The chemical problem at this site is how to cover exposed hydrocarbon that sits among many positive charges. The target is TsaE, a tRNA threonylcarbamoyladenosine biosynthesis protein from the Patescibacteria group, and the surface in question mixes leucines and a phenylalanine with a run of arginines. The binder is a nanobody, numbered sequentially along its chain rather than by an antibody scheme. All structures and binding effects here come from computation and are not experimental findings.

Target sequence: MSDMASVSKISRSKKETEEIARGFLRRVLFSRIRKRAIVVGLSGELSAGKTAFVQAVGKLLRIKRKMPSPTFVIIRRYPLQGEPIENLFHLDAYRLKSGQELLYLGWREIIKNPKNLVLLEWPERVAKVMPKSHHQIEISHIEKGRRGFKIKYV

Starting nanobody: QVQLVESGGGLVQAGGSLRLSCAASGSTVSNLDIGWYRQAPGKQREVVATSTFDGFTSYADSVKGRFTISRDNDKNTVDLQMNNLKPEDTADYYCRAYTDYVGPGSPSYWGQGTQVTVSS

A model of the two together, with the target as the first chain:
């Protein structure tokens, strides 16, 4: 029987979102035994907190640049200082009509590289080209400004 | 402040088994991300198996199906059961632990190593 590990967490603040991101990175970054990129689909309604989660990841990875949403440029690459990963890719598929458009932008090369961490917003827009084995984080707004995180690891 | 001590190495004939143990002090293994690594003479150190603090494991292709990483919270160890050993498994074996790995510069701790020799 194949079970995906699933974790649900609630965040009430930017700091708590950073702690959720910290736990996620601990789980997925430690192993260096990979043949492909670490790919994470971030789903949730507009303004649910997908970009804020990516920014929390960037802060933990010590990225100094601003990390705006890549809605219009689709793909943003942030080089990192070596192991275990060398690049953070932040993608936003909101404006894409199909996975074919993502393929034309070099998607296969991005996901083939085991030194890449890929955070892709709106994965449902490109579902047919997502790796079959990828992490999923569903982010939702709940009452009183809280954010729900449902994390499925592969 | 975390200290790691490997044990269980030795000489074994091909096809045999060994169990390596990585004993931790200064922290419980339930708080550590621990990996087993090996280095053959003249080669770069390579990762063999990893275990995250929350139980996710991963293995190098060369050892899948033969090696098993496991945790023993009572003994505060992370063990590597090595079955069906081959001469190419000959190496110094090291454990490495992180207390909170979140990227480059995260502190880690290495054990001193234990020697495994697999004879034909």
């Amino acid at each position: 029987m194949s079970d995906m590990a699933s974790v649900s967490k609630i965040s009430r603040s930017k700091k708590e979102t950073e702690e959720i991101a910290r736990g996620f990175l601990r789980r997925v970054l430690f192993s260096r035994i990979r043949k492909r990129a670490i790919v994470v689909g971030l789903s949730g309604e507009l303004s649910a907190g997908k970009t804020a989660f990516v920014q929390a990841v960037g802060k933990l990875l010590r990225i100094k640049r601003k990390m705006p949403s890549p809605t219009f440029v689709i793909i943003r690459r942030y080089p990192l200082q070596g192991e275990p990963i060398e690049n953070l890719f932040h993608l936003d598929a909101y404006r894409l009509k199909s996975g074919q458009e993502l393929l034309y932008l070099g998607w296969r090369e991005i996901i083939k590289n085991p030194k890449n961490l890929v955070l892709l917003e709106w994965p449902e827009r490109v579902a047919k080209v997502m790796p079959k084995s990828h992490h999923q984080i569903e982010i939702s707004h709940i009452e009183k400004g809280r954010r729900g995180f449902k994390i499925k690891y592969v | 402040q975390v200290q790691l001590v490997e044990s269980g190495g030795g000489l074994v004939q091909a096809g045999g088994s060994l169990r390596l143990s990585c004993a931790a002090s200064g922290s419980t293994v339930s708080n550590l991300d621990i990996g087993w690594y090996r280095q053959a003479p003249g080669k770069q150190r390579e990762v063999v198996a990893t275990s995250t603090f929350d139980g996710f494991t991963s293995y190098a292709d060369s050892v899948k199906g033969r090696f098993t990483i496991s945790r023993d919270n009572d003994k505060n160890t992370v063990d590597l059961q090595m079955n069906n050993l081959k001469p190419e498994d000959t190496a110094d074996y090291y454990c490495r632990a992180y207390t909170d790995y979140v990227g480059p510069g995260s502190p880690s701790y290495w054990g001193q190593g234990t020697q495994v020799t697999v004879s034909s």

At the start, the binder's Asp33, Thr50, Tyr98 and Tyr101 gather around target Phe30. Its Asp33, Asp54 and Asp100 form salt bridges among target Arg22, Arg26 and Arg27. Each step modifies the best design so far, the incumbent, and is judged against it.

Step 1 puts leucine in place of Phe53, serine in place of Asp54 and phenylalanine in place of Tyr98. This form is predicted to grip the target less tightly. The original residues lie against target Arg26, pair with Arg27 and touch Phe30, respectively. The variant has no reliable pose, and the loss cannot be assigned to any one replacement.

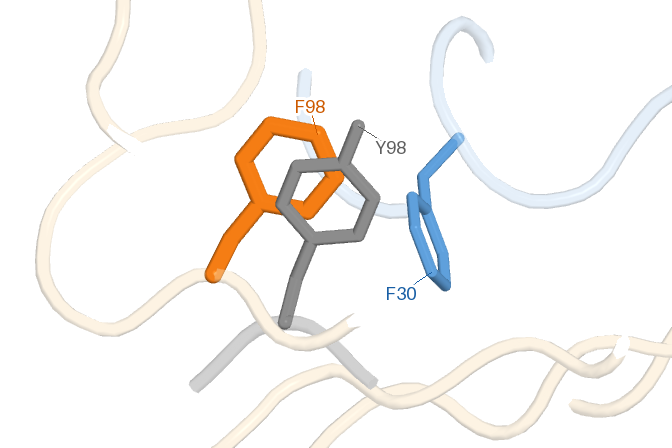
Phenylalanine in place of Tyr98 near target Phe30, with the old side chain gray, the new one orange and the target blue. Each close-up shows one of several predicted models, with close polar atoms joined by dashes; the text goes by what most predictions agree on, which may be fewer bonds.

Step 2 puts glycine in place of Ile34, aspartate in place of Gly35 and serine in place of Arg96. For this variant, predicted binding deteriorates. The first two positions, in CDR1, only graze target Phe30, while Arg96 in CDR3 sits near the like charge of target Arg32. Removing that repulsion sounds helpful, but the combination yields no trustworthy pose.

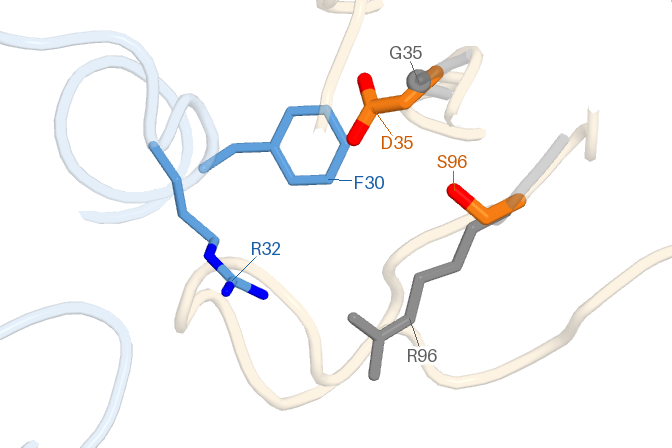
Aspartate in place of Gly35 and serine in place of Arg96, overlaid on the earlier pose near target Phe30 and Arg32.

Step 3 puts arginine in place of Phe53 in CDR2. What this does to modelled binding is strengthen it, and the variant becomes the incumbent. Like the ring before it, the arginine lies against target Arg26, now bringing like charges together. The binder also loses backbone hydrogen bonds from Asn31 and Thr99 to Arg26, and the salt bridge from Asp61 to target Lys35. Arginines can stack, but these contacts do not explain the gain.

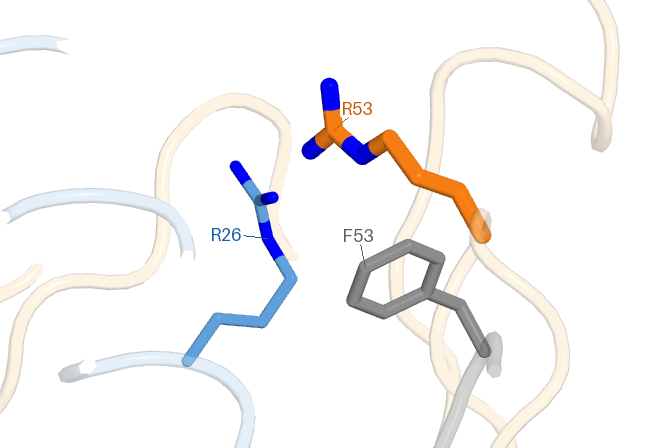
Arginine in place of Phe53 beside target Arg26.

Step 4 puts tyrosine in place of Asp33, tryptophan in place of Ile34 and threonine in place of Val102. Note on this trio: predicted binding drops sharply. Asp33 has been pairing with target Arg26, and Val102 resting on Arg22 and Leu60. No dependable pose emerges, so the lost charge, the added bulk and the new hydroxyl all remain suspects.

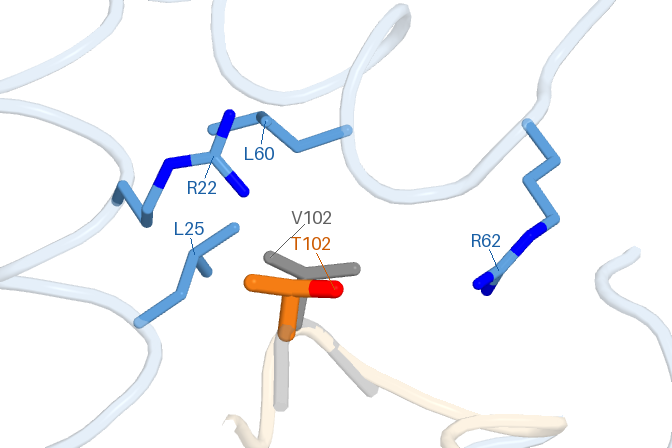
Threonine in place of Val102 near target Arg22, Leu25, Leu60 and Arg62.

Step 5 puts threonine in place of Ser51, glutamate in place of Asp54 and valine in place of Gly103. Expected affinity after these replacements is improved, and all three are kept. Position 51 only brushes target Phe30 either way. Asp54 hardly reaches target Arg26 in the incumbent, whereas the longer glutamate forms a salt bridge with it. Val103 settles against target Arg62, where glycine offered only glancing contacts nearby. Binder Val102 also picks up target Leu25 and Arg26, while Pro104 leaves Gly82 and Glu83. Extra reach plausibly helps, though no single replacement can take the credit.

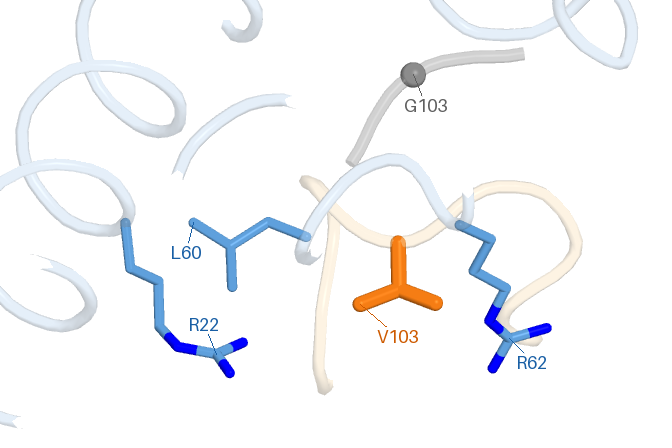
Valine in place of Gly103 near target Arg22, Leu60 and Arg62, with the old binder overlaid on the new pose.

Step 6 puts glycine in place of Ser58, serine in place of Tyr98 and serine in place of Asp100. This leaves the binder's predicted hold far looser than the incumbent's. Ser58 only skims target Ser31 and Arg32, but the other replacements remove a ring from Phe30 and an acid from Arg22. Those are the likelier causes, although there is no credible pose to check.

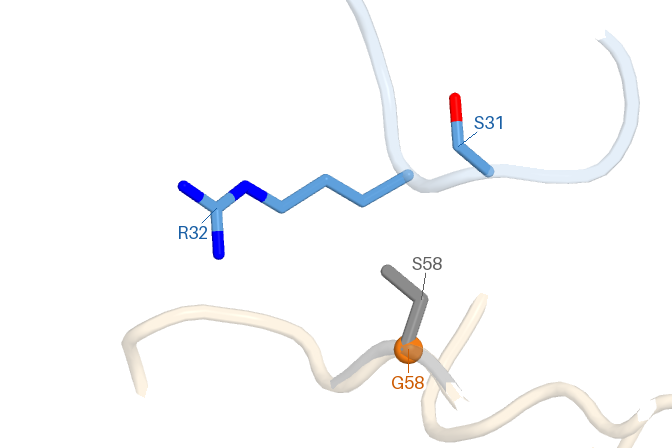
Glycine in place of Ser58, overlaid on the earlier pose near target Ser31 and Arg32.

Step 7 puts tyrosine in place of Gly35. This form is computed to grip the target much less tightly. The glycine lies just within reach of target Phe30, and the variant finds no convincing pose. Perhaps the ring has no room in this arrangement of the complex.

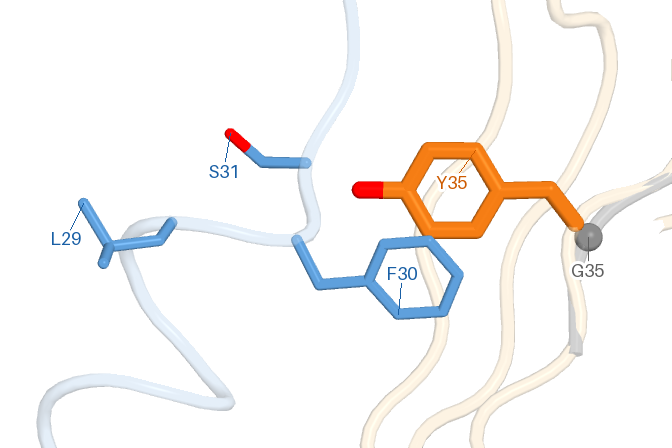
Tyrosine in place of Gly35, overlaid on the earlier pose near target Leu29, Phe30 and Ser31.

Step 8 puts asparagine in place of Gly105 in CDR3. For this variant, predicted binding persists essentially unchanged, so the incumbent stays. The glycine has no lasting contact, while asparagine hydrogen bonds to the backbone of target Gln81 and Glu83 and adds a main-chain bond with Glu83. Such bonds may do little more than repay the cost of displacing water.

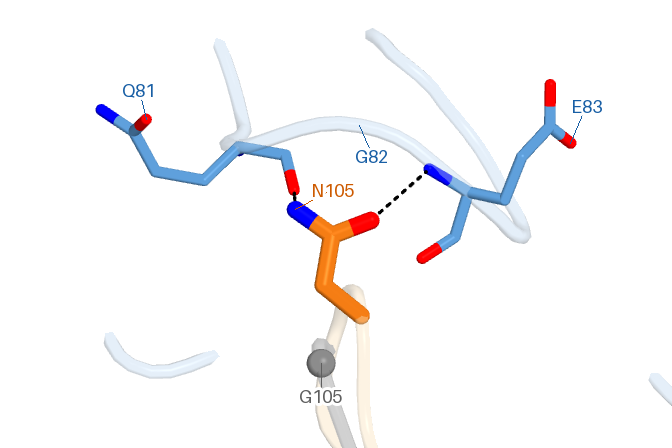
Asparagine in place of Gly105 beside target Gln81, Gly82 and Glu83.

Step 9 combines tyrosine in place of Gly35, isoleucine in place of Val102 and asparagine in place of Gly105. What the combination does to predicted binding is strengthen it greatly, making this the incumbent. The pose shifts, and Tyr35 now hydrogen bonds to the backbone of target Phe30 and leans on Arg32. Ile102 keeps valine's contacts with target Leu25 and Arg26 and extends to Arg22 and Leu29. Asn105 rests on target Gln81 and bonds to Glu83, backbone to backbone.

Elsewhere, binder Phe56 meets Phe30 as Asp33 and Thr50 withdraw, and binder Arg96 pairs with Glu83, though it also nears Arg32. Since tyrosine alone is harmful and asparagine alone is neutral, the replacements appear to depend on one another, perhaps because the shifted pose accommodates the ring.

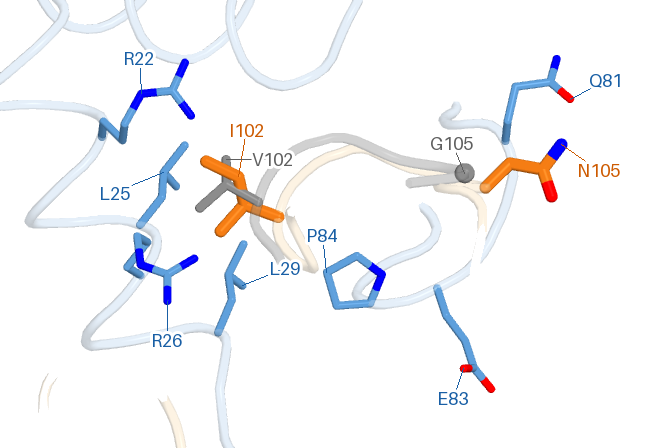
Isoleucine in place of Val102 and asparagine in place of Gly105, with target Arg22, Leu25, Arg26, Leu29, Gln81 and Glu83.

Step 10 puts leucine in place of Phe56 in CDR2. Note on this replacement: modelled binding stays about level, and phenylalanine remains. Both side chains lie against target Arg27 and Phe30, which suggests that hydrocarbon coverage is enough here without an aromatic ring.

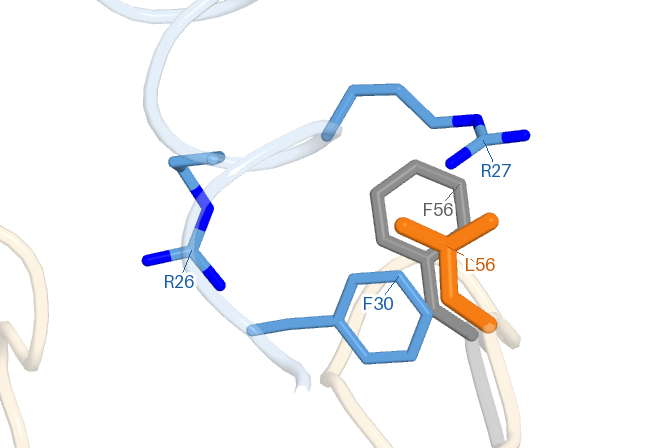
Leucine in place of Phe56 near target Arg26, Arg27 and Phe30.

Step 11 puts serine in place of Thr51, restoring the starting residue. Expected affinity afterward is about the same, and the incumbent keeps its threonine. Neither residue makes a persistent contact with the target, so the methyl group seems to matter little.

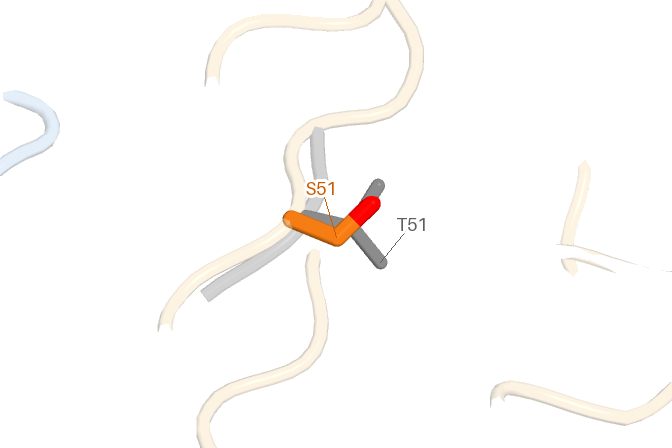
Serine in place of Thr51, with no target residue close enough to draw.

Step 12 puts serine in place of Tyr35. This leaves the computed hold on the target much looser. Serine only grazes target Phe30, giving up tyrosine's backbone hydrogen bond and its contact with Arg32. Binder Asp33, Thr50 and Tyr98 return to Phe30 while Phe56 leaves it, and Asp100 loses its salt bridge to Arg22. The interface partly resembles the older one, suggesting that tyrosine's length holds the shifted arrangement together.

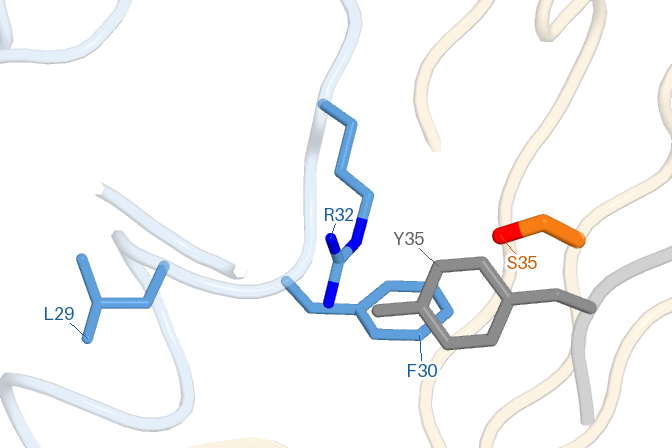
Serine in place of Tyr35 near target Leu29, Phe30 and Arg32.

Step 13 puts aspartate in place of Ile102. This form is predicted to grip the target far less tightly, and it has no reliable pose. Isoleucine sits among target Arg22, Leu25, Arg26 and Leu29. The arginines might seem to invite an acid, but the position probably faces their hydrocarbon stems and the leucines, where a charge is costly to bury.

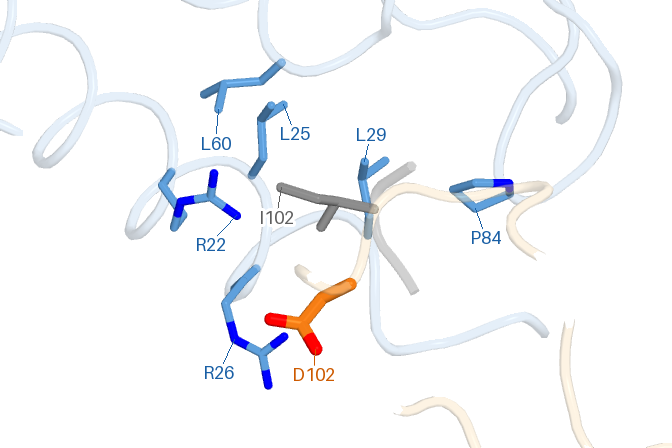
Aspartate in place of Ile102, overlaid on the earlier pose among target Arg22, Leu25, Arg26 and Leu29.

Step 14 puts glutamate in place of Thr99 in CDR3. For this variant, predicted binding improves, and it takes over as the incumbent. Neither residue touches the target consistently, so contacts offer no explanation. Longer-range attraction to the basic surface is one possibility, and an effect on loop shape is another.

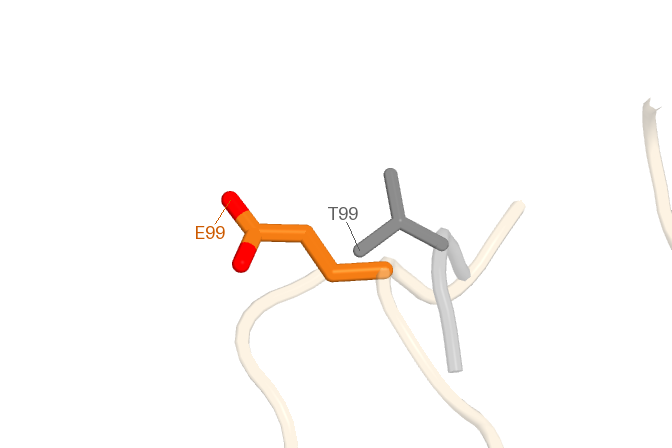
Glutamate in place of Thr99, with no target residue near enough to show.

Step 15 puts leucine in place of Phe56, lysine in place of Arg96 and histidine in place of Tyr98. What these do to modelled binding is weaken it. Leucine still covers target Arg27 and Phe30, and lysine still pairs with Glu83. Histidine keeps tyrosine's hydrogen bond to target Arg32 but no longer packs against it. Binder Asp100 gains a salt bridge to Arg26, while Pro104 leaves target Leu80 and Asn105 loses its backbone bond to Glu83. Leucine was tolerated alone, so suspicion falls on the CDR3 replacements or on the combination.

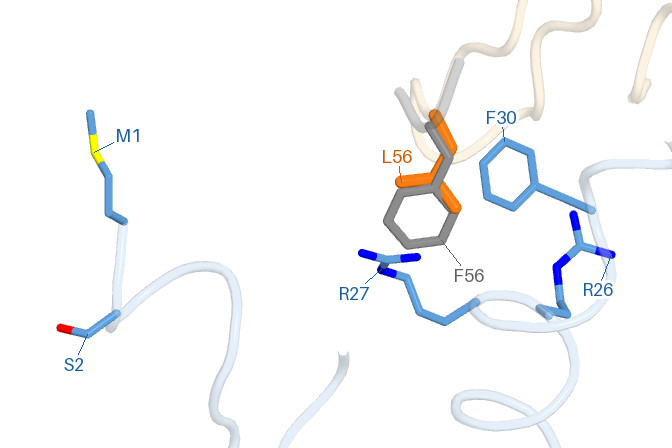
Leucine in place of Phe56 near target Arg26, Arg27 and Phe30.

Step 16 puts tyrosine in place of Glu54. Note on this replacement: predicted binding holds roughly steady, and glutamate stays. Tyrosine trades the salt bridge with target Arg26 for a hydrogen bond and packing against the same residue. Binder Asp33 and Asp100 lose their salt bridges too, but Arg53 is no longer close to the charge of Arg26. The gains and losses apparently cancel.

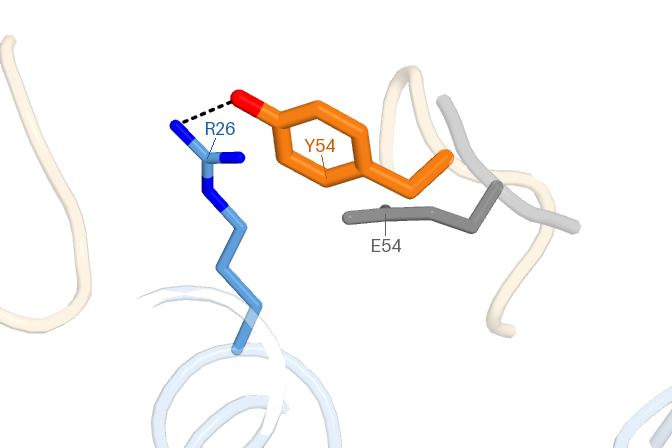
Tyrosine in place of Glu54 beside target Arg26.

Step 17 puts lysine in place of Ile102. Expected affinity after this replacement is greatly reduced, and no dependable pose is found. Lysine would bring a positive charge to the spot isoleucine fills between target Arg22, Leu25, Arg26 and Leu29. With both charge signs faring badly, the likely requirement is a nonpolar side chain.

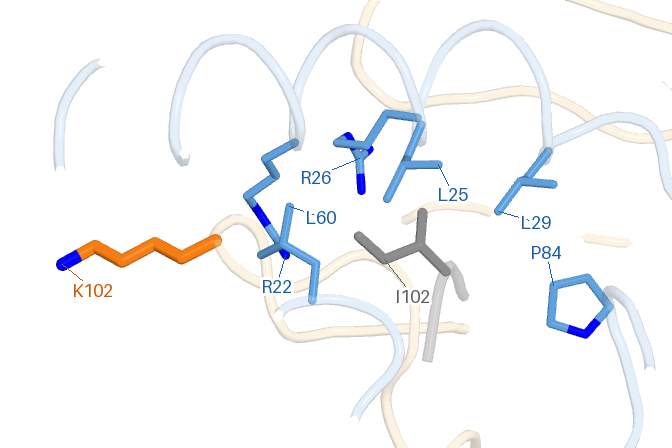
Lysine in place of Ile102, overlaid on the earlier pose among target Arg22, Leu25, Arg26 and Leu29.

The best design overall is the one from step 14, which carries Tyr35, Thr51, Arg53, Glu54, Glu99, Ile102, Val103 and Asn105. It is predicted to bind far better than the starting nanobody, and its interface is modelled with confidence.

Final nanobody: QVQLVESGGGLVQAGGSLRLSCAASGSTVSNLDIYWYRQAPGKQREVVATTTREGFTSYADSVKGRFTISRDNDKNTVDLQMNNLKPEDTADYYCRAYEDYIVPNSPSYWGQGTQVTVSS

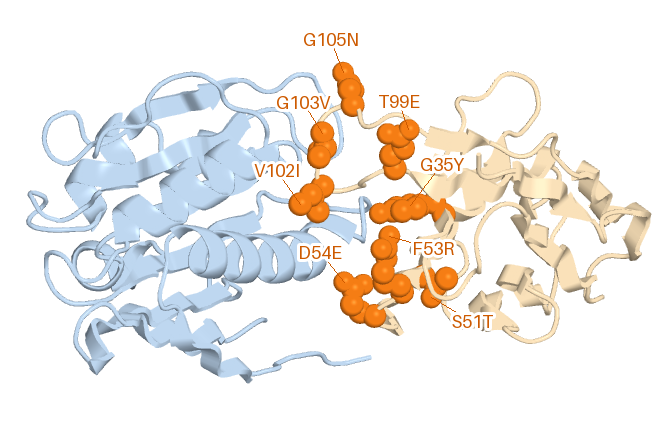
The whole final complex, with the target pale blue, the binder pale orange and the side chains that differ from the start shown as orange spheres.

For this target, the predictions favor a branched hydrophobic residue at binder position 102, against target Leu25, Leu29 and the neighboring arginines. They favor tyrosine at 35, reaching target Phe30 and Arg32, but only in company, here that of Ile102 and Asn105. Binder Tyr101 lies across target Arg26, Leu29 and Phe30, though it is never varied, and Tyr98 leans on Arg32. Position 56 accepts either phenylalanine or leucine, while positions 103 to 105 run along target Arg62 and the loop around Gln81.

Around this core, the favored design has acids at 33, 54 and 100 facing target Arg26 and Arg22, although tyrosine serves about as well at 54. Arginine at 53 and glutamate at 99 are also preferred, for reasons the contacts leave open. The predictions argue against either charge at 102, against shrinking Tyr35 once the interface has formed around it, and against adding that tyrosine on its own.